# Designing a nanobody against peptidase C15

The target is peptidase C15 from Cyanophyceae: MPKTLLLTSFQTWMPHQRSNASDDLLLEIGQQNPSPSWHVLRQLPVDFELAPQKAIAHVTQLQPDVVVCCGMAESRSRLSVESRAITESEILHSTLDLQRLTAELNYTEISDDAGRFVCNALYYAMLKHLRSHQPQSHGLFVHVPILTDENRGAIVADFRVILQRLTA

The starting nanobody, numbered sequentially along its chain: QVQLVESGGGLVQAEGSLRLSCLVSGDDIDMYSLGWYRQAPGKQREFVARILLDGNIIYADSVRGRFTISKDNSKKTLYLQMGSLQPEDTAVYYCRLIGYSNYWGQGTQVTVSS

Co-folded model of the target and the binder:
Amino acid sequence: MPKTLLLTSFQTWMPHQRSNASDDLLLEIGQQNPSPSWHVLRQLPVDFELAPQKAIAHVTQLQPDVVVCCGMAESRSRLSVESRAITESEILHSTLDLQRLTAELNYTEISDDAGRFVCNALYYAMLKHLRSHQPQSHGLFVHVPILTDENRGAIVADFRVILQRLTA
Amino acid sequence: QVQLVESGGGLVQAEGSLRLSCLVSGDDIDMYSLGWYRQAPGKQREFVARILLDGNIIYADSVRGRFTISKDNSKKTLYLQMGSLQPEDTAVYYCRLIGYSNYWGQGTQVTVSS
């Protein structure tokens, strides 16, 4: 039985940004024979409170097996699968086996620092929500580098493998 | 040590105006979402207005069209221009920085008389 995924992306938040790499990635996935079990919630607001509220509302309604939140990382060159989210007082870890999830992927790495901005805030809120209200569901955060003509194929290919592994 | 100090509250007659200020010390404000909240006697604190990180502004329905939120990053100050005030706007008004860390001011009293 294939698992149900919810995929999320962010909208842009600075005037110089033409698009958000996380949303660009979800568009690419949608164009390349996506699984019918992959649901999307695109273009979350870049806001510390509105993004978690909207994502959690959808997770509550859909009851997915895995929620994969994606955000842009302008300074990174690979997909980063985030192992944890941090507040000033608490660290919450992913409940997925990230080594197995990312095995043999050349354009993907595991990160232990989701940053101190909206991406980390969403990830923390999601992990906390799932632990308390949907403990059989897993949360994951994926940071997406800027997609270029040179890296797009490899990044999209790695992300599809991640999604397929999560769906199995 | 981030501190938020509100000012500009007071007693005003119905249909009057007030301008609240929130001076921030100890950090810059450009990487926070910035908000005004209020708490009337015997009620829970409620959202009034917020400037999002992308510059978009949201208002509670009860104040839309009457209140204007703004900021000045160089002065590290958040503002709330309140117009067409009604007795039901009477509350303690708090400014808030919303980010990795969250900070609240001490509040300033606004009292609207009929």
């Amino acid at each position: 039985m294939p698992k149900t995924l919810l995929l999320t992306s962010f909208q842009t938040w600075m005037p110089h940004q033409r698009s958000n790499a996380s949303d660009d990635l979800l568009l690419e996935i949608g164009q390349q024979n996506p699984s019918p079990s992959w649901h999307v919630l695109r273009q979350l607001p870049v806001d510390f409170e509105l993004a978690p509220q909207k994502a959690i509302a959808h997770v509550t309604q859909l009851q997915p097996d895995v929620v994969v939140c994606c955000g842009m990382a302008e300074s990174r060159s690979r997909l980063s699968v985030e192992s944890r989210a941090i507040t000033e007082s608490e660290i919450l870890h992913s409940t997925l086996d990230l080594q197995r999830l990312t095995a043999e992927l050349n354009y993907t790495e595991i990160s232990d620092d989701a940053g101190r901005f909206v991406c980390n805030a969403l990830y923390y809120a999601m992990l906390k929500h799932l632990r308390s209200h949907q403990p059989q569901s897993h949360g994951l955060f994926v940071h997406v580098p800027i997609l270029t003509d040179e890296n797009r194929g490899a990044i999209v290919a790695d992300f599809r493998v991640i999604l397929q592994r999560l769906t199995a | 040590q981030v501190q938020l100090v509100e000012s500009g509250g007071g007693l005003v007659q119905a249909e009057g105006s007030l301008r609240l200020s929130c001076l921030v010390s100890g950090d810059d404000i450009d990487m926070y979402s910035l908000g005004w909240y209020r708490q009337a006697p015997g009620k829970q604190r409620e959202f009034v207005a917020r400037i999002l990180l992308d510059g978009n502004i949201i208002y509670a329905d009860s104040v839309r069209g009457r209140f204007t939120i703004s900021k000045d990053n160089s002065k590290k100050t958040l503002y709330l221009q309140m117009g067409s005030l009604q007795p039901e706007d009477t509350a303690v008004y708090y400014c808030r920085l919303i980010g990795y860390s969250n900070y609240w001011g001490q509040g300033t009293q606004v009292t609207v008389s009929s």

Nothing here comes from a binding experiment; the structures and outcomes alike are computed predictions.

## 1. L52W, R96H and Y100W

What happens when the starting binder, our first template, takes L52W in CDR2 with R96H and Y100W in CDR3? Predicted affinity is far lower, and the template stays.

In the template, L52 rests against target D47 and L50, and R96 forms a salt bridge with target E49. Y100 lies along target T87, E88 and R116, hydrogen bonding to the T87 backbone. The new design has no reliable placement. Histidine is shorter than arginine and mostly neutral, so losing the bridge is one possible cause.

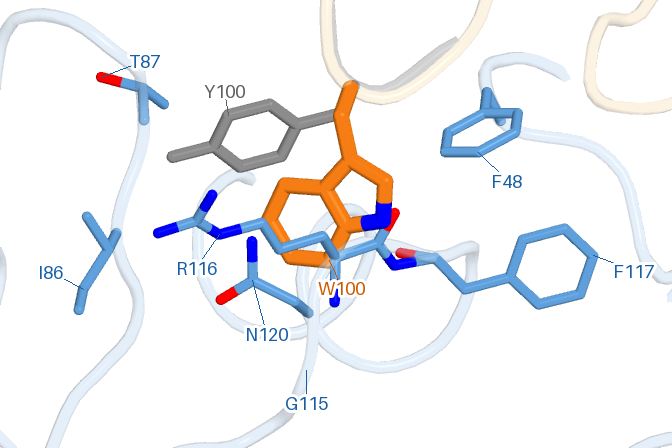
Y100W overlaid on the earlier pose near target F48, T87 and R116, with the old side chain gray, the new one orange and target residues blue. Each close-up shows one of several predicted models, with close polar atoms joined by dashes; the description keeps to bonds found in a majority of the models.

## 2. R50Q, L53S and G99D

How does the binder fare with R50Q and L53S in CDR2, plus G99D in CDR3? The result is a large predicted loss, so none is kept.

The template's R50 makes salt bridges to target D47 and E49, L53 meets the hydrophobic V46, F48 and F117, and G99 only grazes target F48. No dependable pose emerges. Removing a positive charge and adding a negative one probably suits this acidic surface poorly.

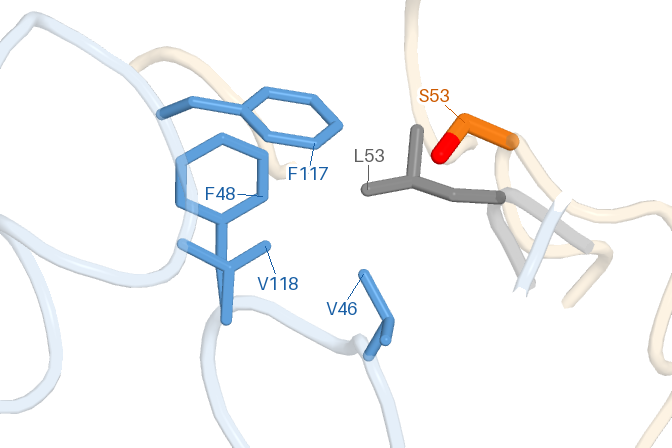
L53S overlaid on the earlier pose beside target V46, F48 and F117.

## 3. L53V and Y100F

What if the binder's side chains are trimmed by L53V and Y100F? Predicted affinity is higher, and this design becomes the template.

V53 keeps target F117, trading V46 and F48 for W13. F100 has no hydroxyl to bond with the target's T87 backbone, but it retains T87, E88 and R116 and adds I86. That hydrogen bond appears dispensable, though either substitution could account for the gain.

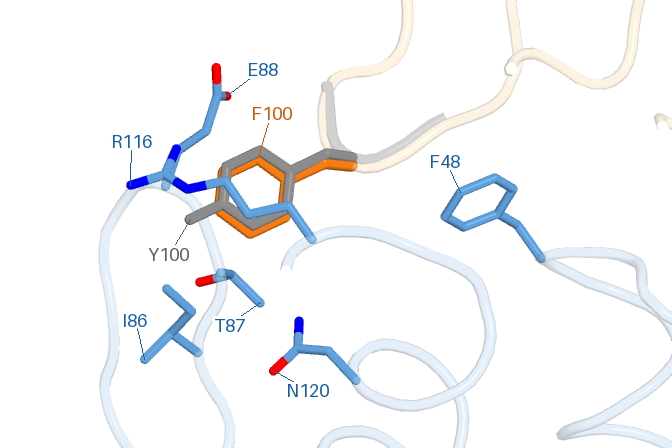
Y100F among target F48, I86, T87, E88 and R116.

## 4. I98W and G99Y

Does CDR3 benefit from the aromatic rings of I98W and G99Y? No: the predicted loss is large, and both are dropped.

The template's I98 sits against target F48 and E49, while G99 skims F48. The model cannot place the new design with confidence. The rings may crowd the interface, or the loop may need glycine's backbone freedom.

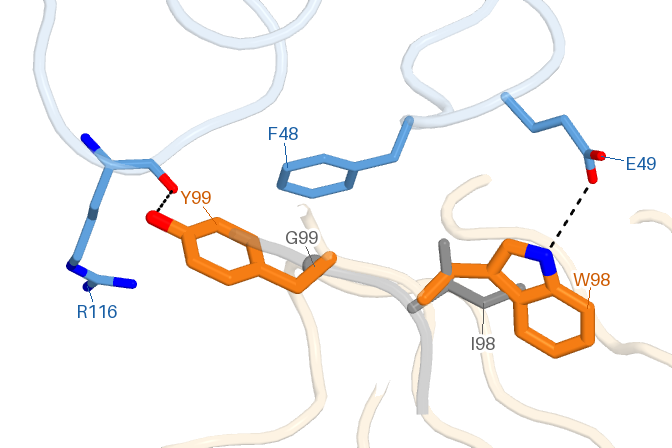
I98W and G99Y near target F48, E49 and R116.

## 5. M31W, I98F and F100Y

What comes of M31W in CDR1, together with I98F and F100Y? Predicted affinity falls sharply, leaving the template in place.

Binder M31 lies against target F117, I98 against F48 and E49, and F100 across I86, T87, E88 and R116. The new pose is uncertain. Tyrosine at 100 was compatible with the starting interface, which points tentatively to the extra bulk at 31 or 98.

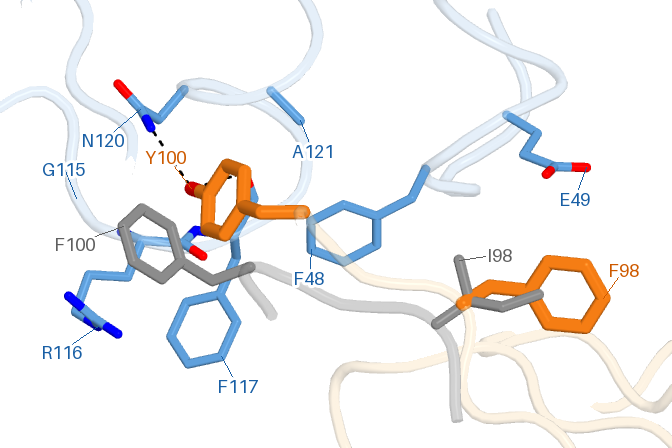
F100Y and I98F near target F48, E49, R116 and F117.

## 6. D54S, I98V and G99L

How do D54S in CDR2 and I98V and G99L in CDR3 work together? They bring a large predicted loss and are set aside.

The template's D54 hydrogen bonds to target Q11 and touches W13, while I98 and G99 border target F48. With no trustworthy pose, the cause is unclear, although this is another unfavorable design that gives position 99 a side chain.

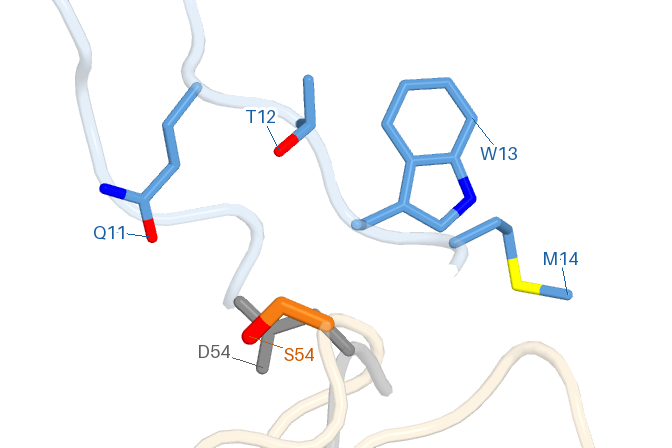
D54S beside target Q11, T12 and W13.

## 7. D54Y and I98R

Would the binder do better with D54Y and I98R? Its predicted affinity is much lower, so the template is unchanged.

Tyrosine replaces the small acid beside target Q11 and W13, and arginine replaces the hydrophobic contact with target F48 and E49. Arginine might seem a natural partner for E49, but no convincing pose forms. Either larger side chain could be hard to accommodate.

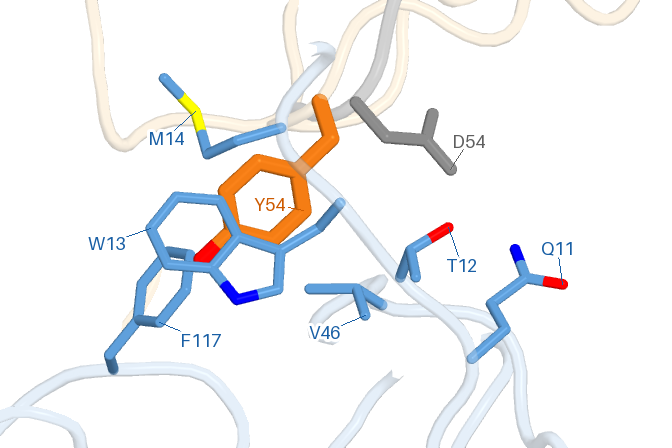
D54Y overlaid on the earlier pose near target Q11, W13 and F117.

## 8. R50H and L52K

What follows from R50H and L52K, which move a positive charge along CDR2? A large predicted loss follows, and neither is retained.

In the template, R50 bridges target D47 and E49, and L52 leans on D47. The altered binder finds no settled position, suggesting that a nearby lysine may not stand in for a well-placed arginine.

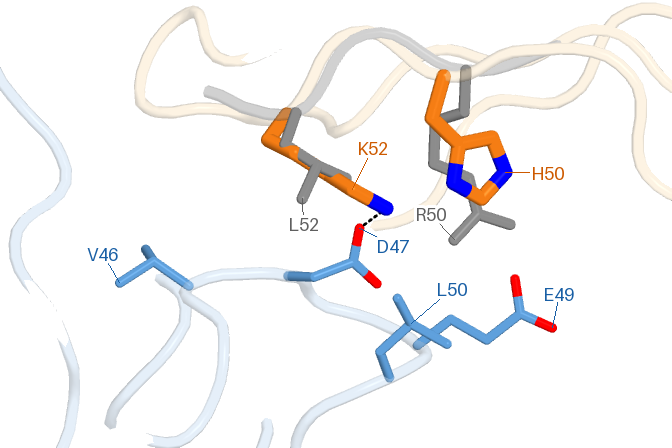
L52K and R50H near target D47, E49 and L50.

## 9. V53I

What does one extra carbon do in the binder's V53I? It gives a predicted gain, and the design becomes the template.

V53 touches target W13 and F117, whereas I53 touches F48 and F117. Because this substitution comes alone, it earns the credit. Isoleucine keeps valine's branched base but reaches farther, plausibly fitting better against the two phenylalanines.

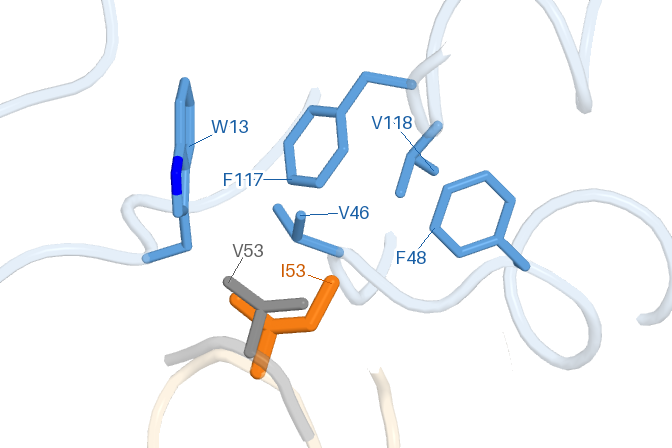
V53I among target W13, V46, F48 and F117.

## 10. S33Y, R50K and R96I

How does the binder respond to S33Y in CDR1 alongside R50K and R96I? Predicted affinity drops steeply, and the template stands.

All three positions face the target's acids: S33 hydrogen bonds to D47, R50 pairs with D47 and E49, and R96 pairs with E49. The new design lacks a credible pose, probably because so much of this polar network changes at once.

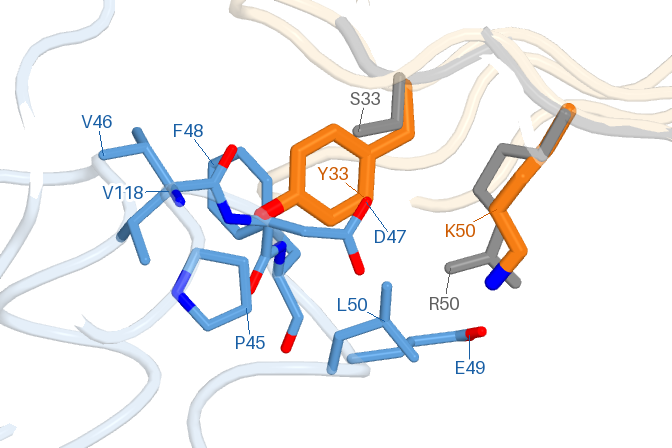
S33Y and R50K overlaid on the earlier pose near target D47, E49 and L50.

## 11. R50K and F100I

Can the binder take R50K with F100I? The model predicts a large loss of affinity, so both are discarded.

Lysine preserves the charge facing target D47 and E49, but lacks arginine's broad, forked tip. Isoleucine removes the flat ring lying over target I86, T87, E88 and R116. The pose becomes unreliable, and either change in shape could be responsible.

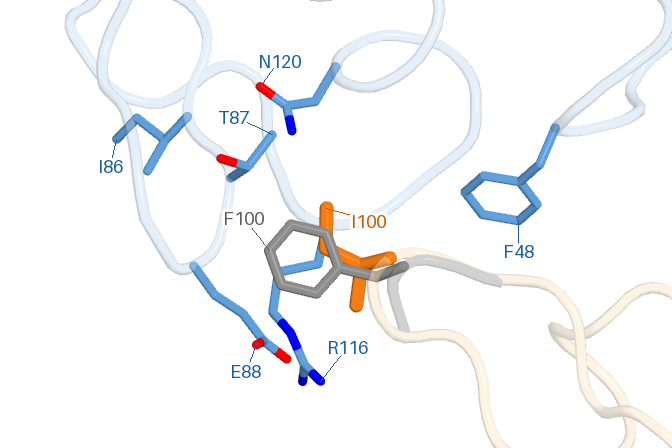
F100I among target I86, T87, E88 and R116.

## 12. R50Q and S101D

What is the effect of R50Q paired with S101D in CDR3? Predicted affinity is far lower, and the template holds.

Here the new contacts can be read. Binder Q50 only brushes target D47, and the salt bridges from this position to D47 and E49 are gone. Where S101 hydrogen bonded to target E88, D101 presses a like charge against it. Lost attraction and added repulsion probably both contribute.

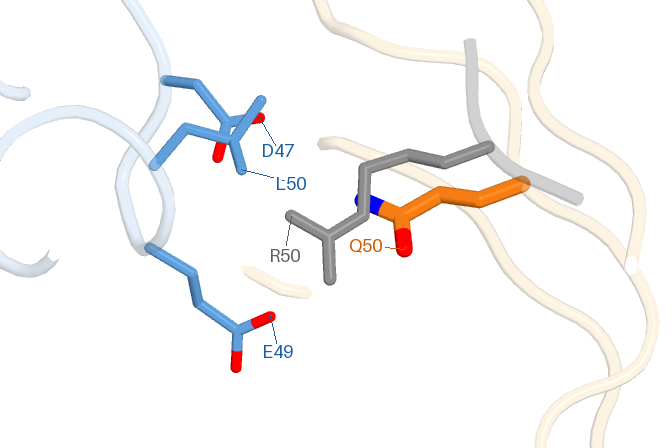
R50Q facing target D47, E49 and L50.

## 13. G99S and S101F

How does CDR3 handle G99S and S101F? The outcome is another large predicted loss, and neither carries forward.

Serine adds a side chain where the template's glycine just reaches target F48. Phenylalanine cannot supply the hydrogen bond that S101 makes to target E88. With the placement in doubt, these effects cannot be separated.

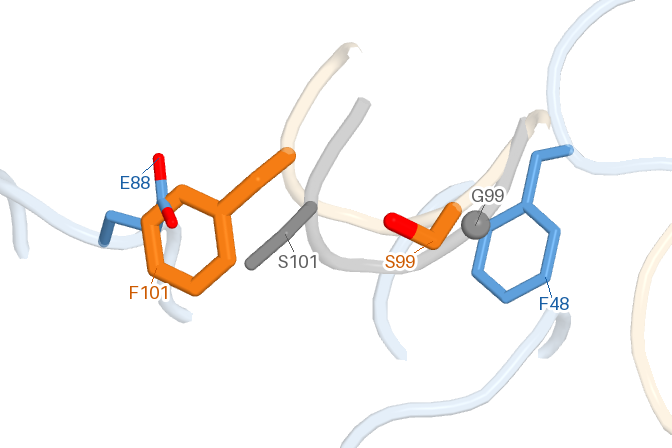
S101F and G99S overlaid on the earlier pose near target F48 and E88.

## 14. R50Y and D54E

What about R50Y and D54E, both in CDR2? Predicted affinity is much lower, so the template remains.

Tyrosine cannot reproduce R50's salt bridges to target D47 and E49, and glutamate lengthens the acid beside target Q11 and W13. No firm pose is found. The missing positive charge is the likelier cause, though it is not isolated.

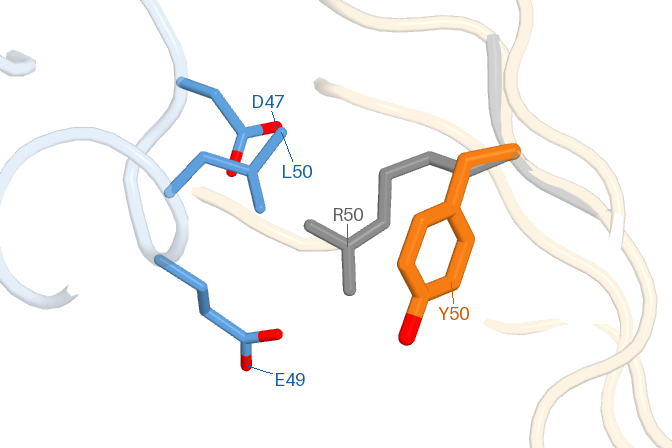
R50Y overlaid on the earlier pose near target D47, E49 and L50.

## 15. S33V, R50N and I98L

Where do S33V, R50N and I98L leave the binder? They leave it with a large predicted loss and are not kept.

Valine lacks the hydroxyl that S33 offers target D47, asparagine is too short and neutral to replace R50's bridges, and leucine reshapes the side chain against target E49. The model settles on no pose, plausibly because D47 loses its polar partners.

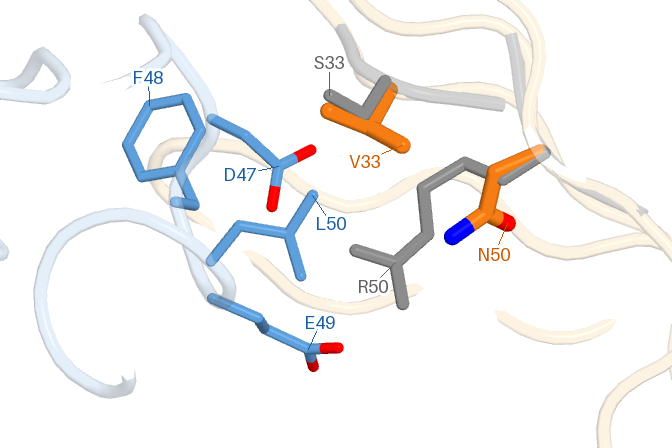
R50N and S33V overlaid on the earlier pose near target D47, E49 and L50.

## 16. D54S, F100W and N102T

What happens with D54S in CDR2 and F100W and N102T in CDR3? Predicted affinity rises, making this the new template.

W100 keeps target I86, T87, E88 and R116, extends to F48 and adds a hydrogen bond to E88. S54 stays against target W13 but loses the bond to Q11. Neither N102 nor T102 makes lasting contact, and target L50 now meets binder R50 instead of L52.

The larger ring is an appealing explanation, but no design isolates it. W100 and S54 also appeared in designs 1 and 6, so a poor combination need not condemn each of its parts.

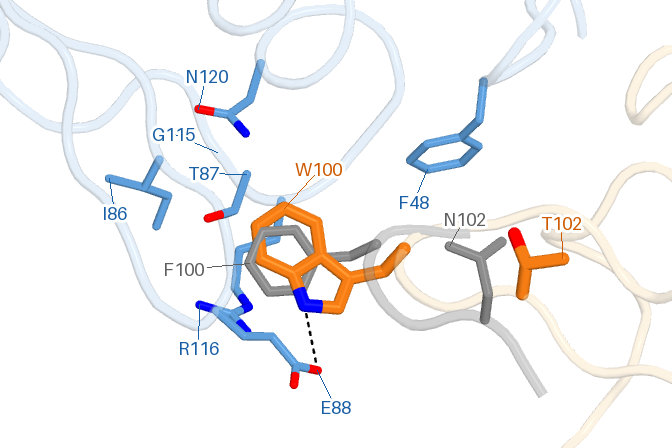
F100W and N102T with target F48, I86, T87, E88 and R116.

## 17. R50F and G99S

How does this template take R50F and G99S? Predicted affinity falls a long way, and both are rejected.

The template's R50 rests on target D47 and L50 and bridges D47 and E49, while G99 skims target F48. Phenylalanine could offer hydrophobic contact but no charge, and serine may constrain the loop. The resulting pose is too uncertain to tell which matters more.

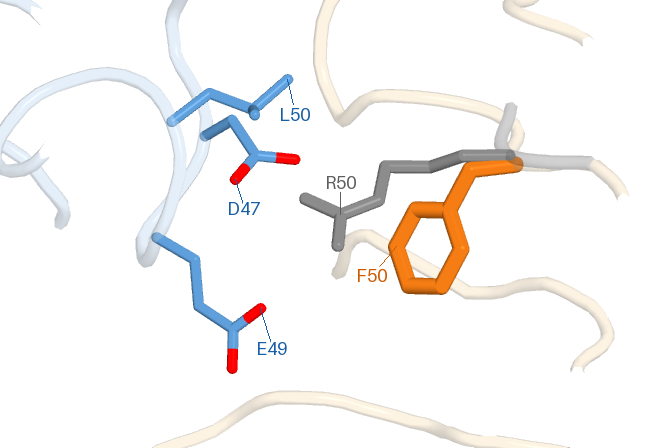
R50F overlaid on the earlier pose near target D47, E49 and L50.

## What this target wants

Design 16 is the best overall. It differs from the start by L53I, D54S, Y100W and N102T, with a confidently modelled interface and much higher predicted affinity.

Its sequence is: QVQLVESGGGLVQAEGSLRLSCLVSGDDIDMYSLGWYRQAPGKQREFVARILISGNIIYADSVRGRFTISKDNSKKTLYLQMGSLQPEDTAVYYCRLIGWSTYWGQGTQVTVSS

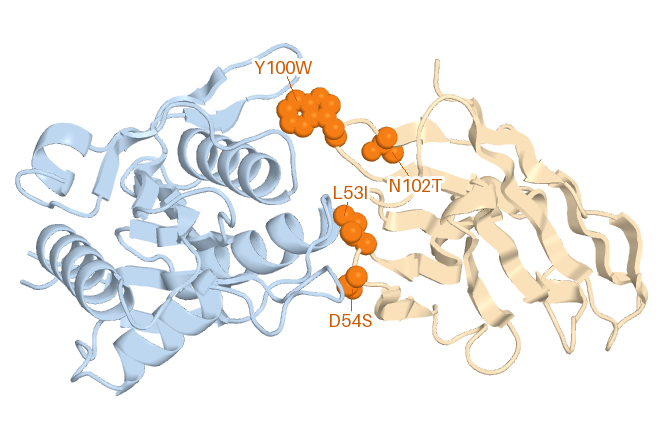
The final complex, with the target pale blue, the binder pale orange and the side chains that differ from the start as orange spheres.

The predictions favor arginines at binder positions 50 and 96, with a small hydroxyl at 33, to meet the target's acidic D47 and E49. Every design that replaces one of these fares far worse, even with lysine at 50, although each also carries other substitutions.

Around that charged center, they favor medium-sized hydrophobic side chains: binder M31 and I53 against target F117, L52 against D47, and I98 against E49. Isoleucine over valine at 53 is the only preference tested alone. Position 100 suits an aromatic ring, with tryptophan spanning target F48, I86, T87, E88 and R116. Serine suffices at 54 beside target W13, while 102 has no evident interface role.

The same predictions argue, with the caution that combined substitutions require, against replacing binder G99, adding bulk at 31, 33, 52 or 98, and placing an acid at 101 next to the target's E88.